Scientist: This site offers a helical patch of hydrophobic side chains bordered by charged ones. How does a nanobody cover the greasy part while satisfying the charges around it? The target is a saposin B-type domain-containing protein from Elapidae.

Target sequence: PHLVCDICKKVVQLAENMVENNNTEEQIIHQMVNVCYMLPHEVIPQCRDFVNSYGMAVLIMLLDATKPESVCIRFHFCPEDVSLSTSRCSYLFYIFCL

Starting nanobody: QVQLQESGGGLVQAGGSLRLSCAASRSIDDLSAINWYRQPPGMQRELVATIFPGDVTDYADSVKGRFTISRDRARNTVYLQMNSLKPEDTGVYYCNARVLGRRNARLKDYWGQGTQVTVSS

Predicted starting complex, target first:
């Protein structure tokens, strides 16, 4: 299904938190790898491959102020949901439109 | 320090093609995003294409399907292949590297001097 999308989202969430806390690049990449080992055993290799290939790109996008929710879409790991997101959202934009 | 040198610009007829090159003075593949920007006459500089570590690419809507960014790691060079050129693609094209510092998570900008692309109708 959307395994790589889910991996990407978890890595982005970790990286965002660590950037906000002034961690170094090495600390952030190291923790991205460590997060993979918290996942079910059968998905660890895919998570490690993701971080090895794309962890630095994630970090650069976040430092360039890319919205965290947009990172995985820009990589094309998650589906783009532009047409649905949308114009109908009201006071509770971010909660109910996700 | 990183020095960037663009090349490959010139005059071309509409519908034609050019390939721009951005040579870096040292390898920065794993620590940088490489951008191509352009500045049309009398307008502000705009982002055209980006290549990230892992060879993830992204394009401005106005050039999708016509332009391709790629790299040759052995030569420390990033390319912008521009096909189906239009007069509105005219401008100075700049290579930009946003390089991640190793001591802290900050990005440093390095810019080339630009190469002129002119597309005649």
């Amino acid at each position: 299904p959307h395994l790589v999308c889910d991996i990407c989202k978890k890595v982005v969430q970790l990286a965002e938190n660590m950037v906000e806390n002034n961690n170094t690049e090495e600390q952030i990449i190291h923790q991205m790898v460590n997060v993979c080992y918290m996942l079910p055993h059968e998905v660890i290799p895919q998570c490690r491959d993701f971080v090895n290939s794309y962890g630095m790109a994630v970090l650069i996008m976040l430092l360039d102020a890319t919205k965290p929710e947009s990172v995985c879409i820009r990589f094309h790991f998650c589906p783009e949901d532009v047409s649905l997101s949308t114009s109908r959202c009201s006071y509770l934009f971010y909660i109910f439109c996700l | 320090q990183v020095q960037l040198q663009e090349s490959g610009g010139g005059l071309v007829q509409a519908g034609g093609s050019l390939r721009l090159s951005c040579a870096a003075s040292r390898s920065i593949d794993d620590l940088s995003a490489i951008n191509w920007y352009r500045q049309p006459p009398g307008m502000q500089r705009e982002l055209v294409a980006t290549i990230f570590p892992g060879d993830v690419t992204d394009y401005a809507d106005s050039v999708k399907g016509r332009f391709t960014i790629s790299r040759d790691r052995a030569r420390n060079t990033v390319y912008l292949q521009m096909n189906s050129l239009k007069p509105e693609d005219t401008g100075v094209y700049y290579c930009n590297a946003r390089v991640l510092g190793r001591r802290n998570a900050r990005l440093k900008d390095y810019w080339g001097q630009g190469t002129q692309v002119t597309v005649s109708s």

Colleague: The structures and outcomes here all come from computation, with nothing measured by experiment. Numbering runs sequentially along each chain, without an antibody scheme.

Scientist: What happens if the binder's Pro53 goes to Arg in CDR2, together with Leu107 to Phe in CDR3?

Colleague: Predicted binding is reduced. Pro53 lies against the target's Met56, Ala57 and Ile60, and Leu107 against its Ile60, Leu63 and Asp64. The mutant has no reliable docked position. Added charge or bulk may disturb this patch, but neither substitution can be singled out.

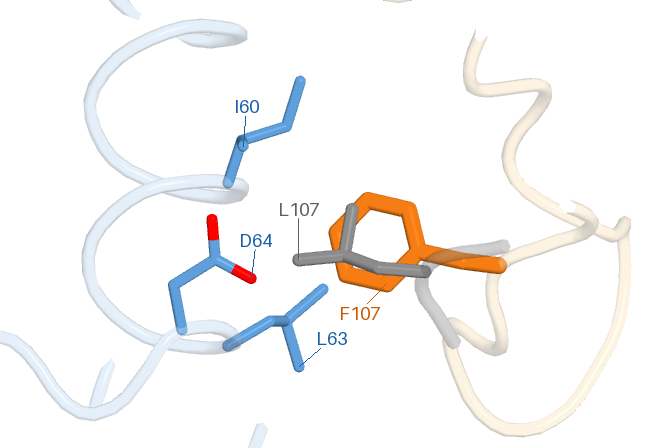
Leu107 to Phe beside target Ile60, Leu63 and Asp64, with the old side chain gray, the new one orange and target residues blue. Here and below, any dashes link polar atoms that lie close in one sampled model; the text goes by what most predictions agree on, which may be fewer bonds.

Scientist: And Phe52 to Ala, in CDR2?

Colleague: Predicted binding is far weaker. The ring covers the target's Ala57, Ile60 and Met61, and without it the nanobody cannot be placed with confidence. A methyl group presumably leaves too much of that hydrophobic surface uncovered.

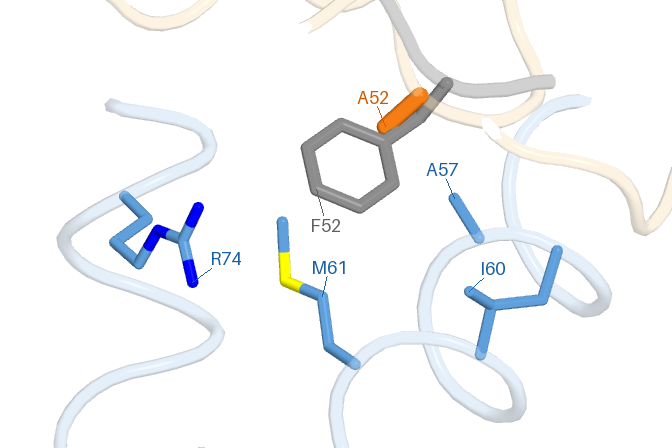
Phe52 to Ala, laid onto the earlier pose, with target Ala57, Ile60, Met61 and Arg74.

Scientist: What about Arg98 to Glu with Leu107 to Ala, both in CDR3?

Colleague: That mutant ranks far worse. Arg98 forms a salt bridge with the target's Asp64, and Leu107 nestles alongside. Glu would face a like charge and Ala would remove hydrophobic contact, so either could explain why no dependable complex emerges.

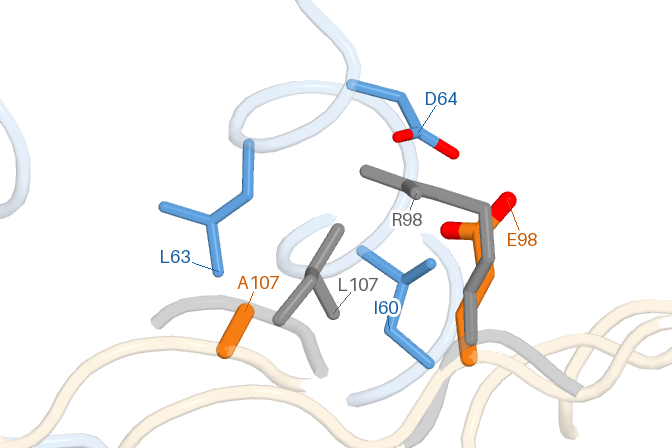
Arg98 to Glu and Leu107 to Ala, laid onto the earlier pose, with target Ile60, Leu63 and Asp64.

Scientist: Suppose Leu31 goes to Tyr in CDR1, and Phe52 to Gln.

Colleague: Predicted binding is greatly reduced, and the pose becomes uncertain. In the incumbent, still the starting design, Leu31 rests on the target's Met56. Losing the ring at binder position 52 may be enough, as with Ala, so this says little about Tyr31.

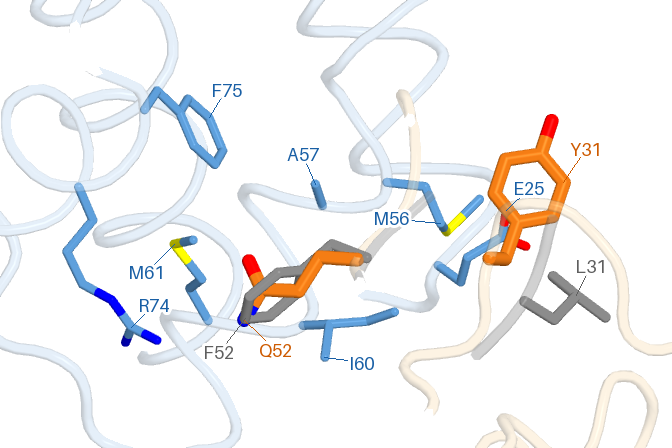
Leu31 to Tyr and Phe52 to Gln, laid onto the earlier pose, with target residues including Glu25, Met56, Ile60 and Met61.

Scientist: How does Arg103 to Tyr fare in CDR3?

Colleague: Predicted binding is essentially unchanged. Arg103 has no lasting contact with the target, and Tyr only grazes the target's Thr24. Neither side chain seems to contribute much, and the incumbent stays.

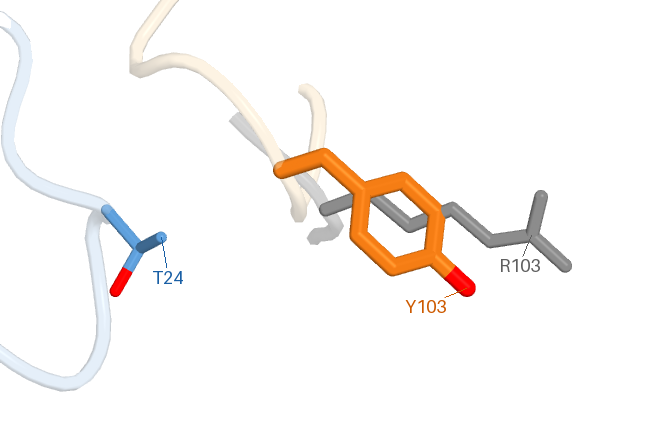
Arg103 to Tyr near target Thr24.

Scientist: And Leu100 to Lys, in the same loop?

Colleague: It ranks far worse. Leu100 leans on the target's Glu25 and Leu59, whereas the Lys mutant finds no convincing pose. The nearby acid might seem a natural partner, but this position probably faces too much hydrophobic surface to accommodate a charge.

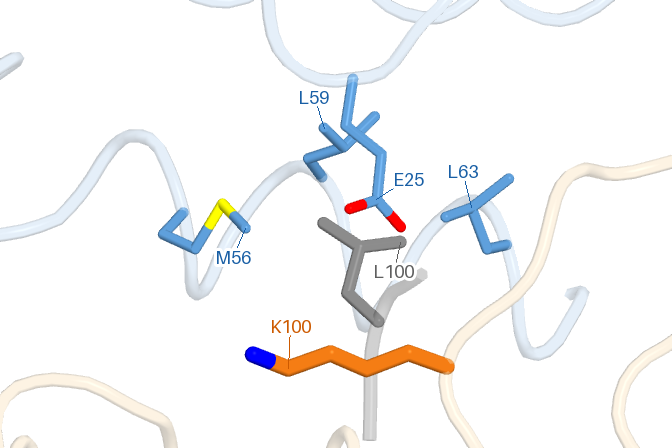
Leu100 to Lys with target Glu25, Met56, Leu59 and Leu63.

Scientist: Next door, what does Gly101 to Asn do?

Colleague: It makes predicted binding weaker. Gly101 brushes the target's Glu25, while Asn holds no consistent contact. The binder's Leu100 also loses target Leu59, and its Ala105 loses target Leu63. That suggests the loop shifts, perhaps because it needs a backbone shape that comes easily to glycine.

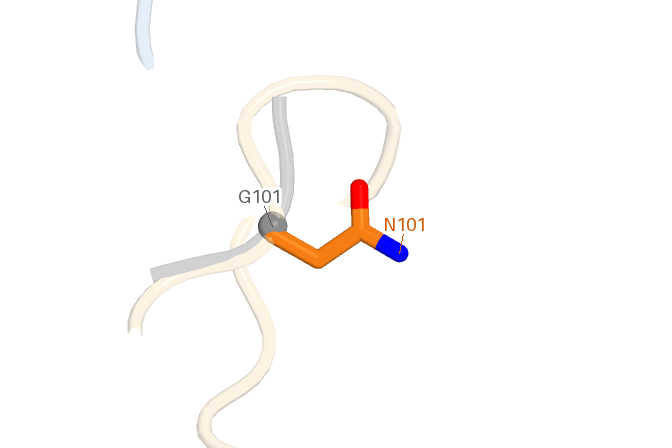
Gly101 to Asn, with no target residue close enough to be drawn.

Scientist: What about Arg103 to Gly?

Colleague: Predicted binding is improved, and this becomes the incumbent. Where Arg made no stable contact, the backbone of Gly103 hydrogen-bonds to the target's Glu25, although the binder's Leu100 slips off target Leu59. Since Tyr changed little here, I infer that glycine's freedom lets the main chain turn toward the acid.

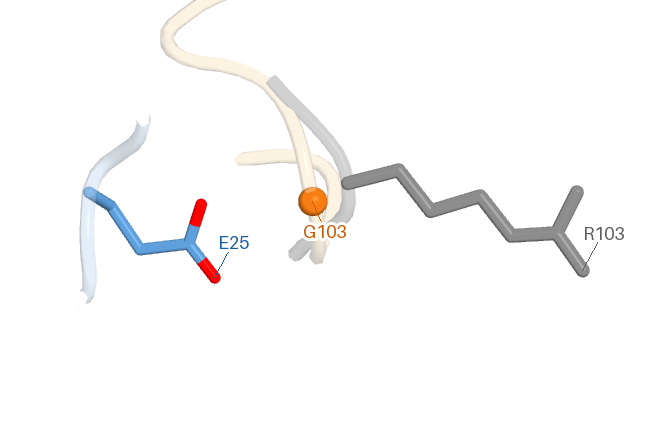
Arg103 to Gly beside target Glu25.

Scientist: From there, how about Leu100 to Phe with Gly103 to Lys?

Colleague: The pair ranks worse. Leu100 now meets the target's Glu25 and Met56, and Phe extends that to Leu59, Ile60 and Leu63. Lys103, however, gives up the backbone hydrogen bond and merely skims target Asn22 and Thr24. Other contacts shuffle too, with the binder's Pro53 leaving target Ala57 and its Ala33 reaching target Ile60. The lost bond may outweigh the extra coverage, but the substitutions aren't separated.

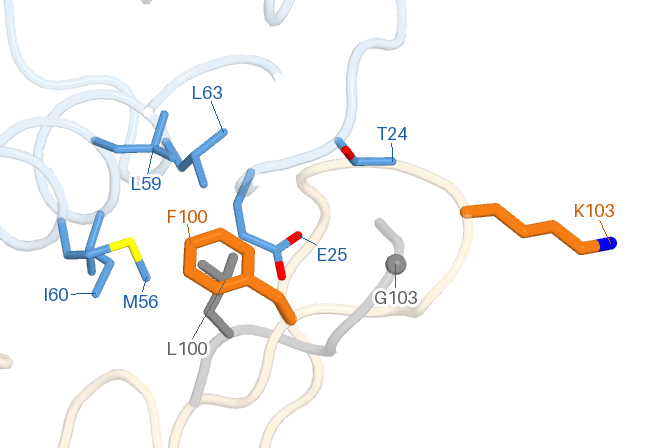
Leu100 to Phe and Gly103 to Lys with target Thr24, Glu25, Met56, Leu59, Ile60 and Leu63.

Scientist: Back in CDR2, what comes of Gly54 to Pro?

Colleague: Weaker predicted binding. Gly54 sits lightly by the target's Ser53 and Tyr54. Pro presses against that tyrosine, but the binder's Pro53 loses target Met56. Consecutive prolines may stiffen the turn into a less suitable shape.

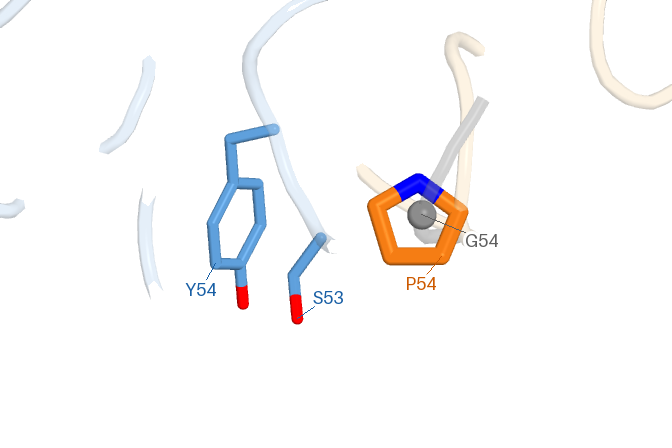
Gly54 to Pro beside target Ser53 and Tyr54.

Scientist: And Leu100 to Ile on its own?

Colleague: Predicted binding stays about the same, so Leu remains. Ile keeps the target's Glu25 and Met56 and adds its Leu59, Ile60 and Leu63. The contacts don't explain why that wider reach brings no gain.

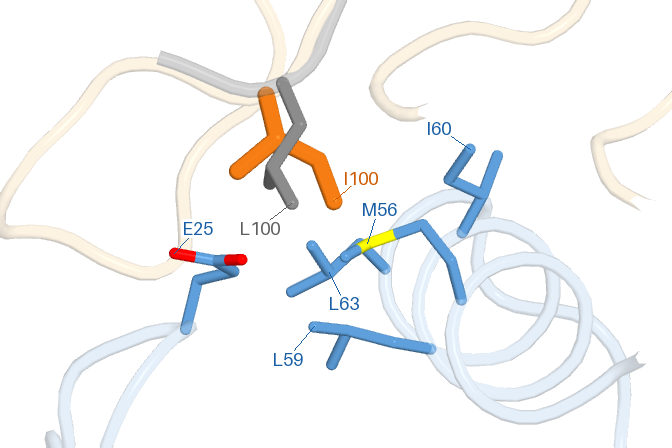
Leu100 to Ile with target Glu25, Met56, Leu59, Ile60 and Leu63.

Scientist: What if Val56 goes to Leu in CDR2, along with Leu100 to Val?

Colleague: Predicted binding is stronger, and both substitutions carry forward. The binder's Val56 touches target Tyr54 and Phe75, and the longer Leu also reaches Phe77. Val100 retains target Glu25 and Met56 and adds Ile60 and Leu63, while the binder's Ala105 gains target Thr24. A closer hydrophobic fit is plausible at either position, so the credit belongs to the pair.

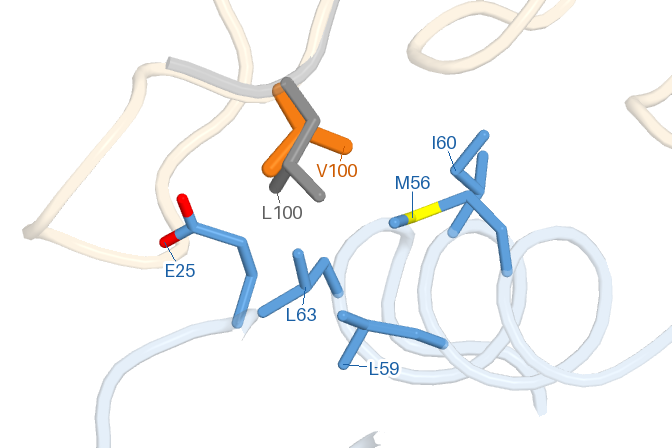
Leu100 to Val with target Glu25, Met56, Leu59, Ile60 and Leu63.

Scientist: How does Leu31 to Arg compare with that incumbent?

Colleague: It ranks better and takes its place. Leu31 lay against the target's Met56, but Arg runs alongside target Glu25 and forms a salt bridge with it. At the edge of the patch, where a charge can likely stay partly solvated, the ion pair appears to be worth more than the hydrophobic contact.

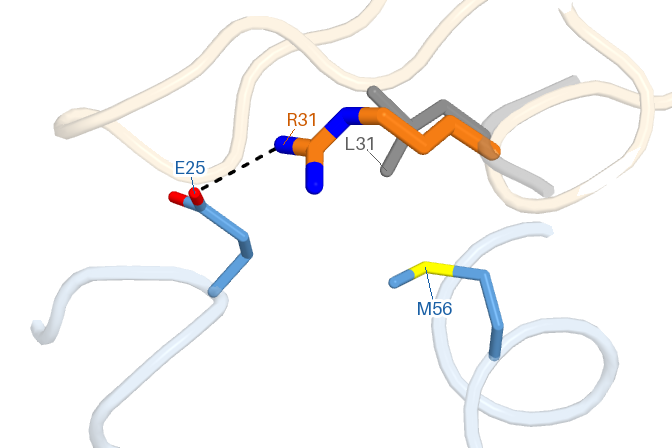
Leu31 to Arg with target Glu25 and Met56.

Scientist: And its CDR1 neighbour, Asp30 to Met?

Colleague: Predicted binding is practically unaltered, so Asp stays. Both side chains make only glancing contact with the target's Met56. The position is probably too peripheral for a hydrophobic residue to bury much.

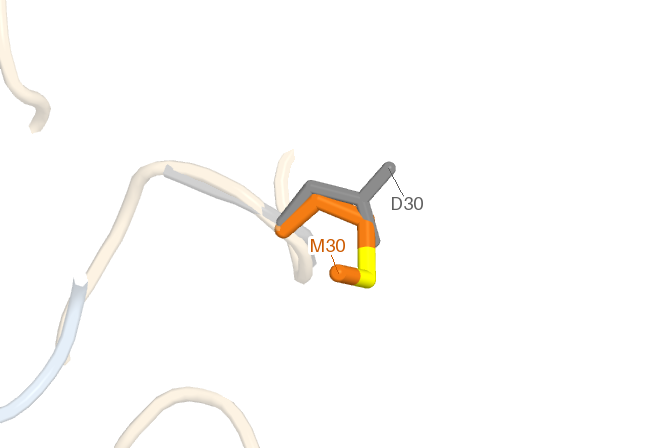
Asp30 to Met, with no target residue near enough to be drawn.

Scientist: What does Asp58 to Tyr do in CDR2?

Colleague: Predicted binding is reduced. Asp58 makes a salt bridge with the target's Arg74, and Tyr finds no persistent partner in exchange. The binder's Ala105 also trades target Thr24 for Leu63, but the missing charge pair is the likelier cause.

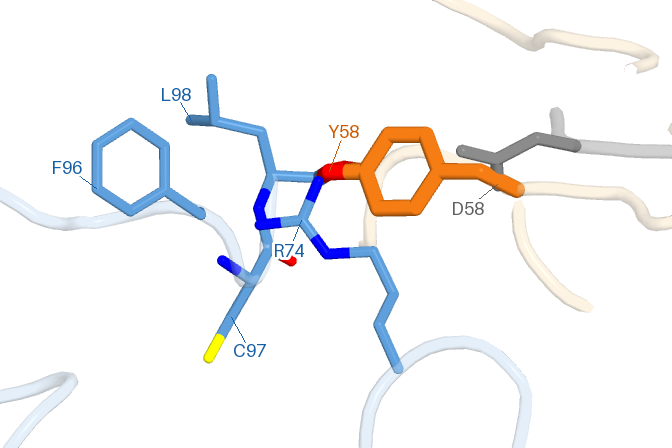
Asp58 to Tyr with target Arg74, Phe96, Cys97 and Leu98.

Scientist: And Leu56 to Tyr, with Ala105 to Trp in CDR3?

Colleague: That mutant ranks far worse. The binder's Tyr56 keeps target Tyr54 and Phe75 and hydrogen-bonds to the backbone of Arg74, but loses Phe77. Where Ala105 touched target Thr24 and Glu25, Trp also spreads over Asn23, Ile28, Leu59 and Leu63, with a hydrogen bond to the Asn23 backbone. Meanwhile, the binder's Phe52 loses target Phe75. The bulky rings may unsettle the fit, though the contacts don't account for so large a drop, and neither substitution can be blamed alone.

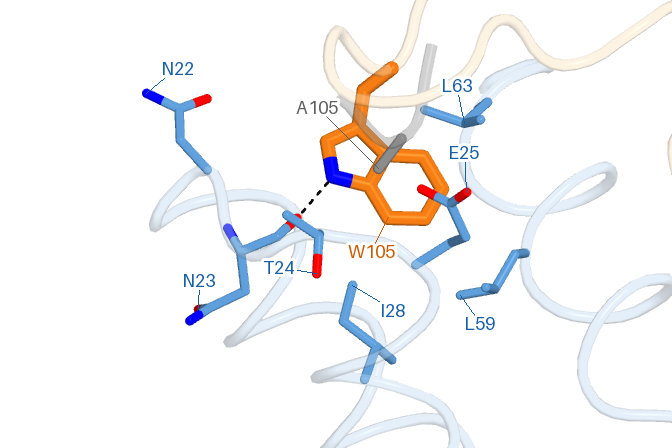
Ala105 to Trp with target Asn22, Asn23, Thr24, Glu25, Ile28, Leu59 and Leu63.

Scientist: Which design comes out best overall?

Colleague: The one carrying Leu31 to Arg, Val56 to Leu, Leu100 to Val and Arg103 to Gly. Its predicted binding is far stronger than at the start, and its interface is modelled with confidence.

Final nanobody: QVQLQESGGGLVQAGGSLRLSCAASRSIDDRSAINWYRQPPGMQRELVATIFPGDLTDYADSVKGRFTISRDRARNTVYLQMNSLKPEDTGVYYCNARVVGRGNARLKDYWGQGTQVTVSS

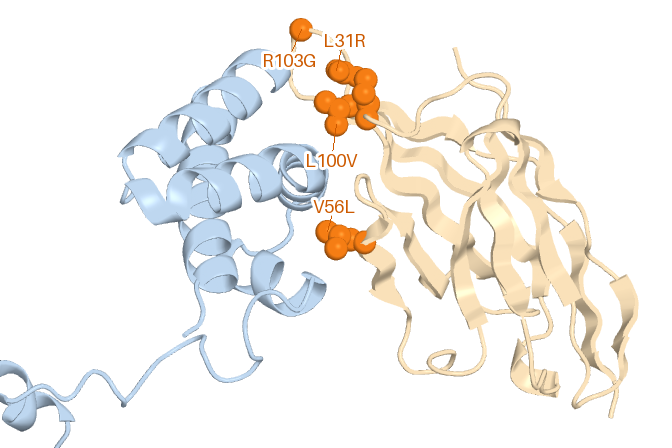
The whole final complex, with the target pale blue, the binder pale orange and side chains that differ from the start as orange spheres.

Scientist: So what does this target want from a binder?

Colleague: The predictions favor a hydrophobic centre with matched charges around it. The binder's aromatic Phe52, with Pro53 and Leu107, covers the target helix from Met56 to Asp64. Moderately sized aliphatic residues suit binder position 56, against the target's aromatic rings, and position 100, against its Met56 and Ile60. At the rim, the binder's Arg31, Asp58 and Arg98 pair with target Glu25, Arg74 and Asp64 respectively. Glycine is favored at binder position 103, where the backbone reaches target Glu25, and is best kept at 54 and 101.

The predictions argue against removing the binder's Phe52 ring, placing Lys at its position 100 or giving up its Asp58 salt bridge. They also discourage adding bulk merely to touch more of the target, since the mutants with Phe100, or with Tyr56 and Trp105, reach further yet rank worse.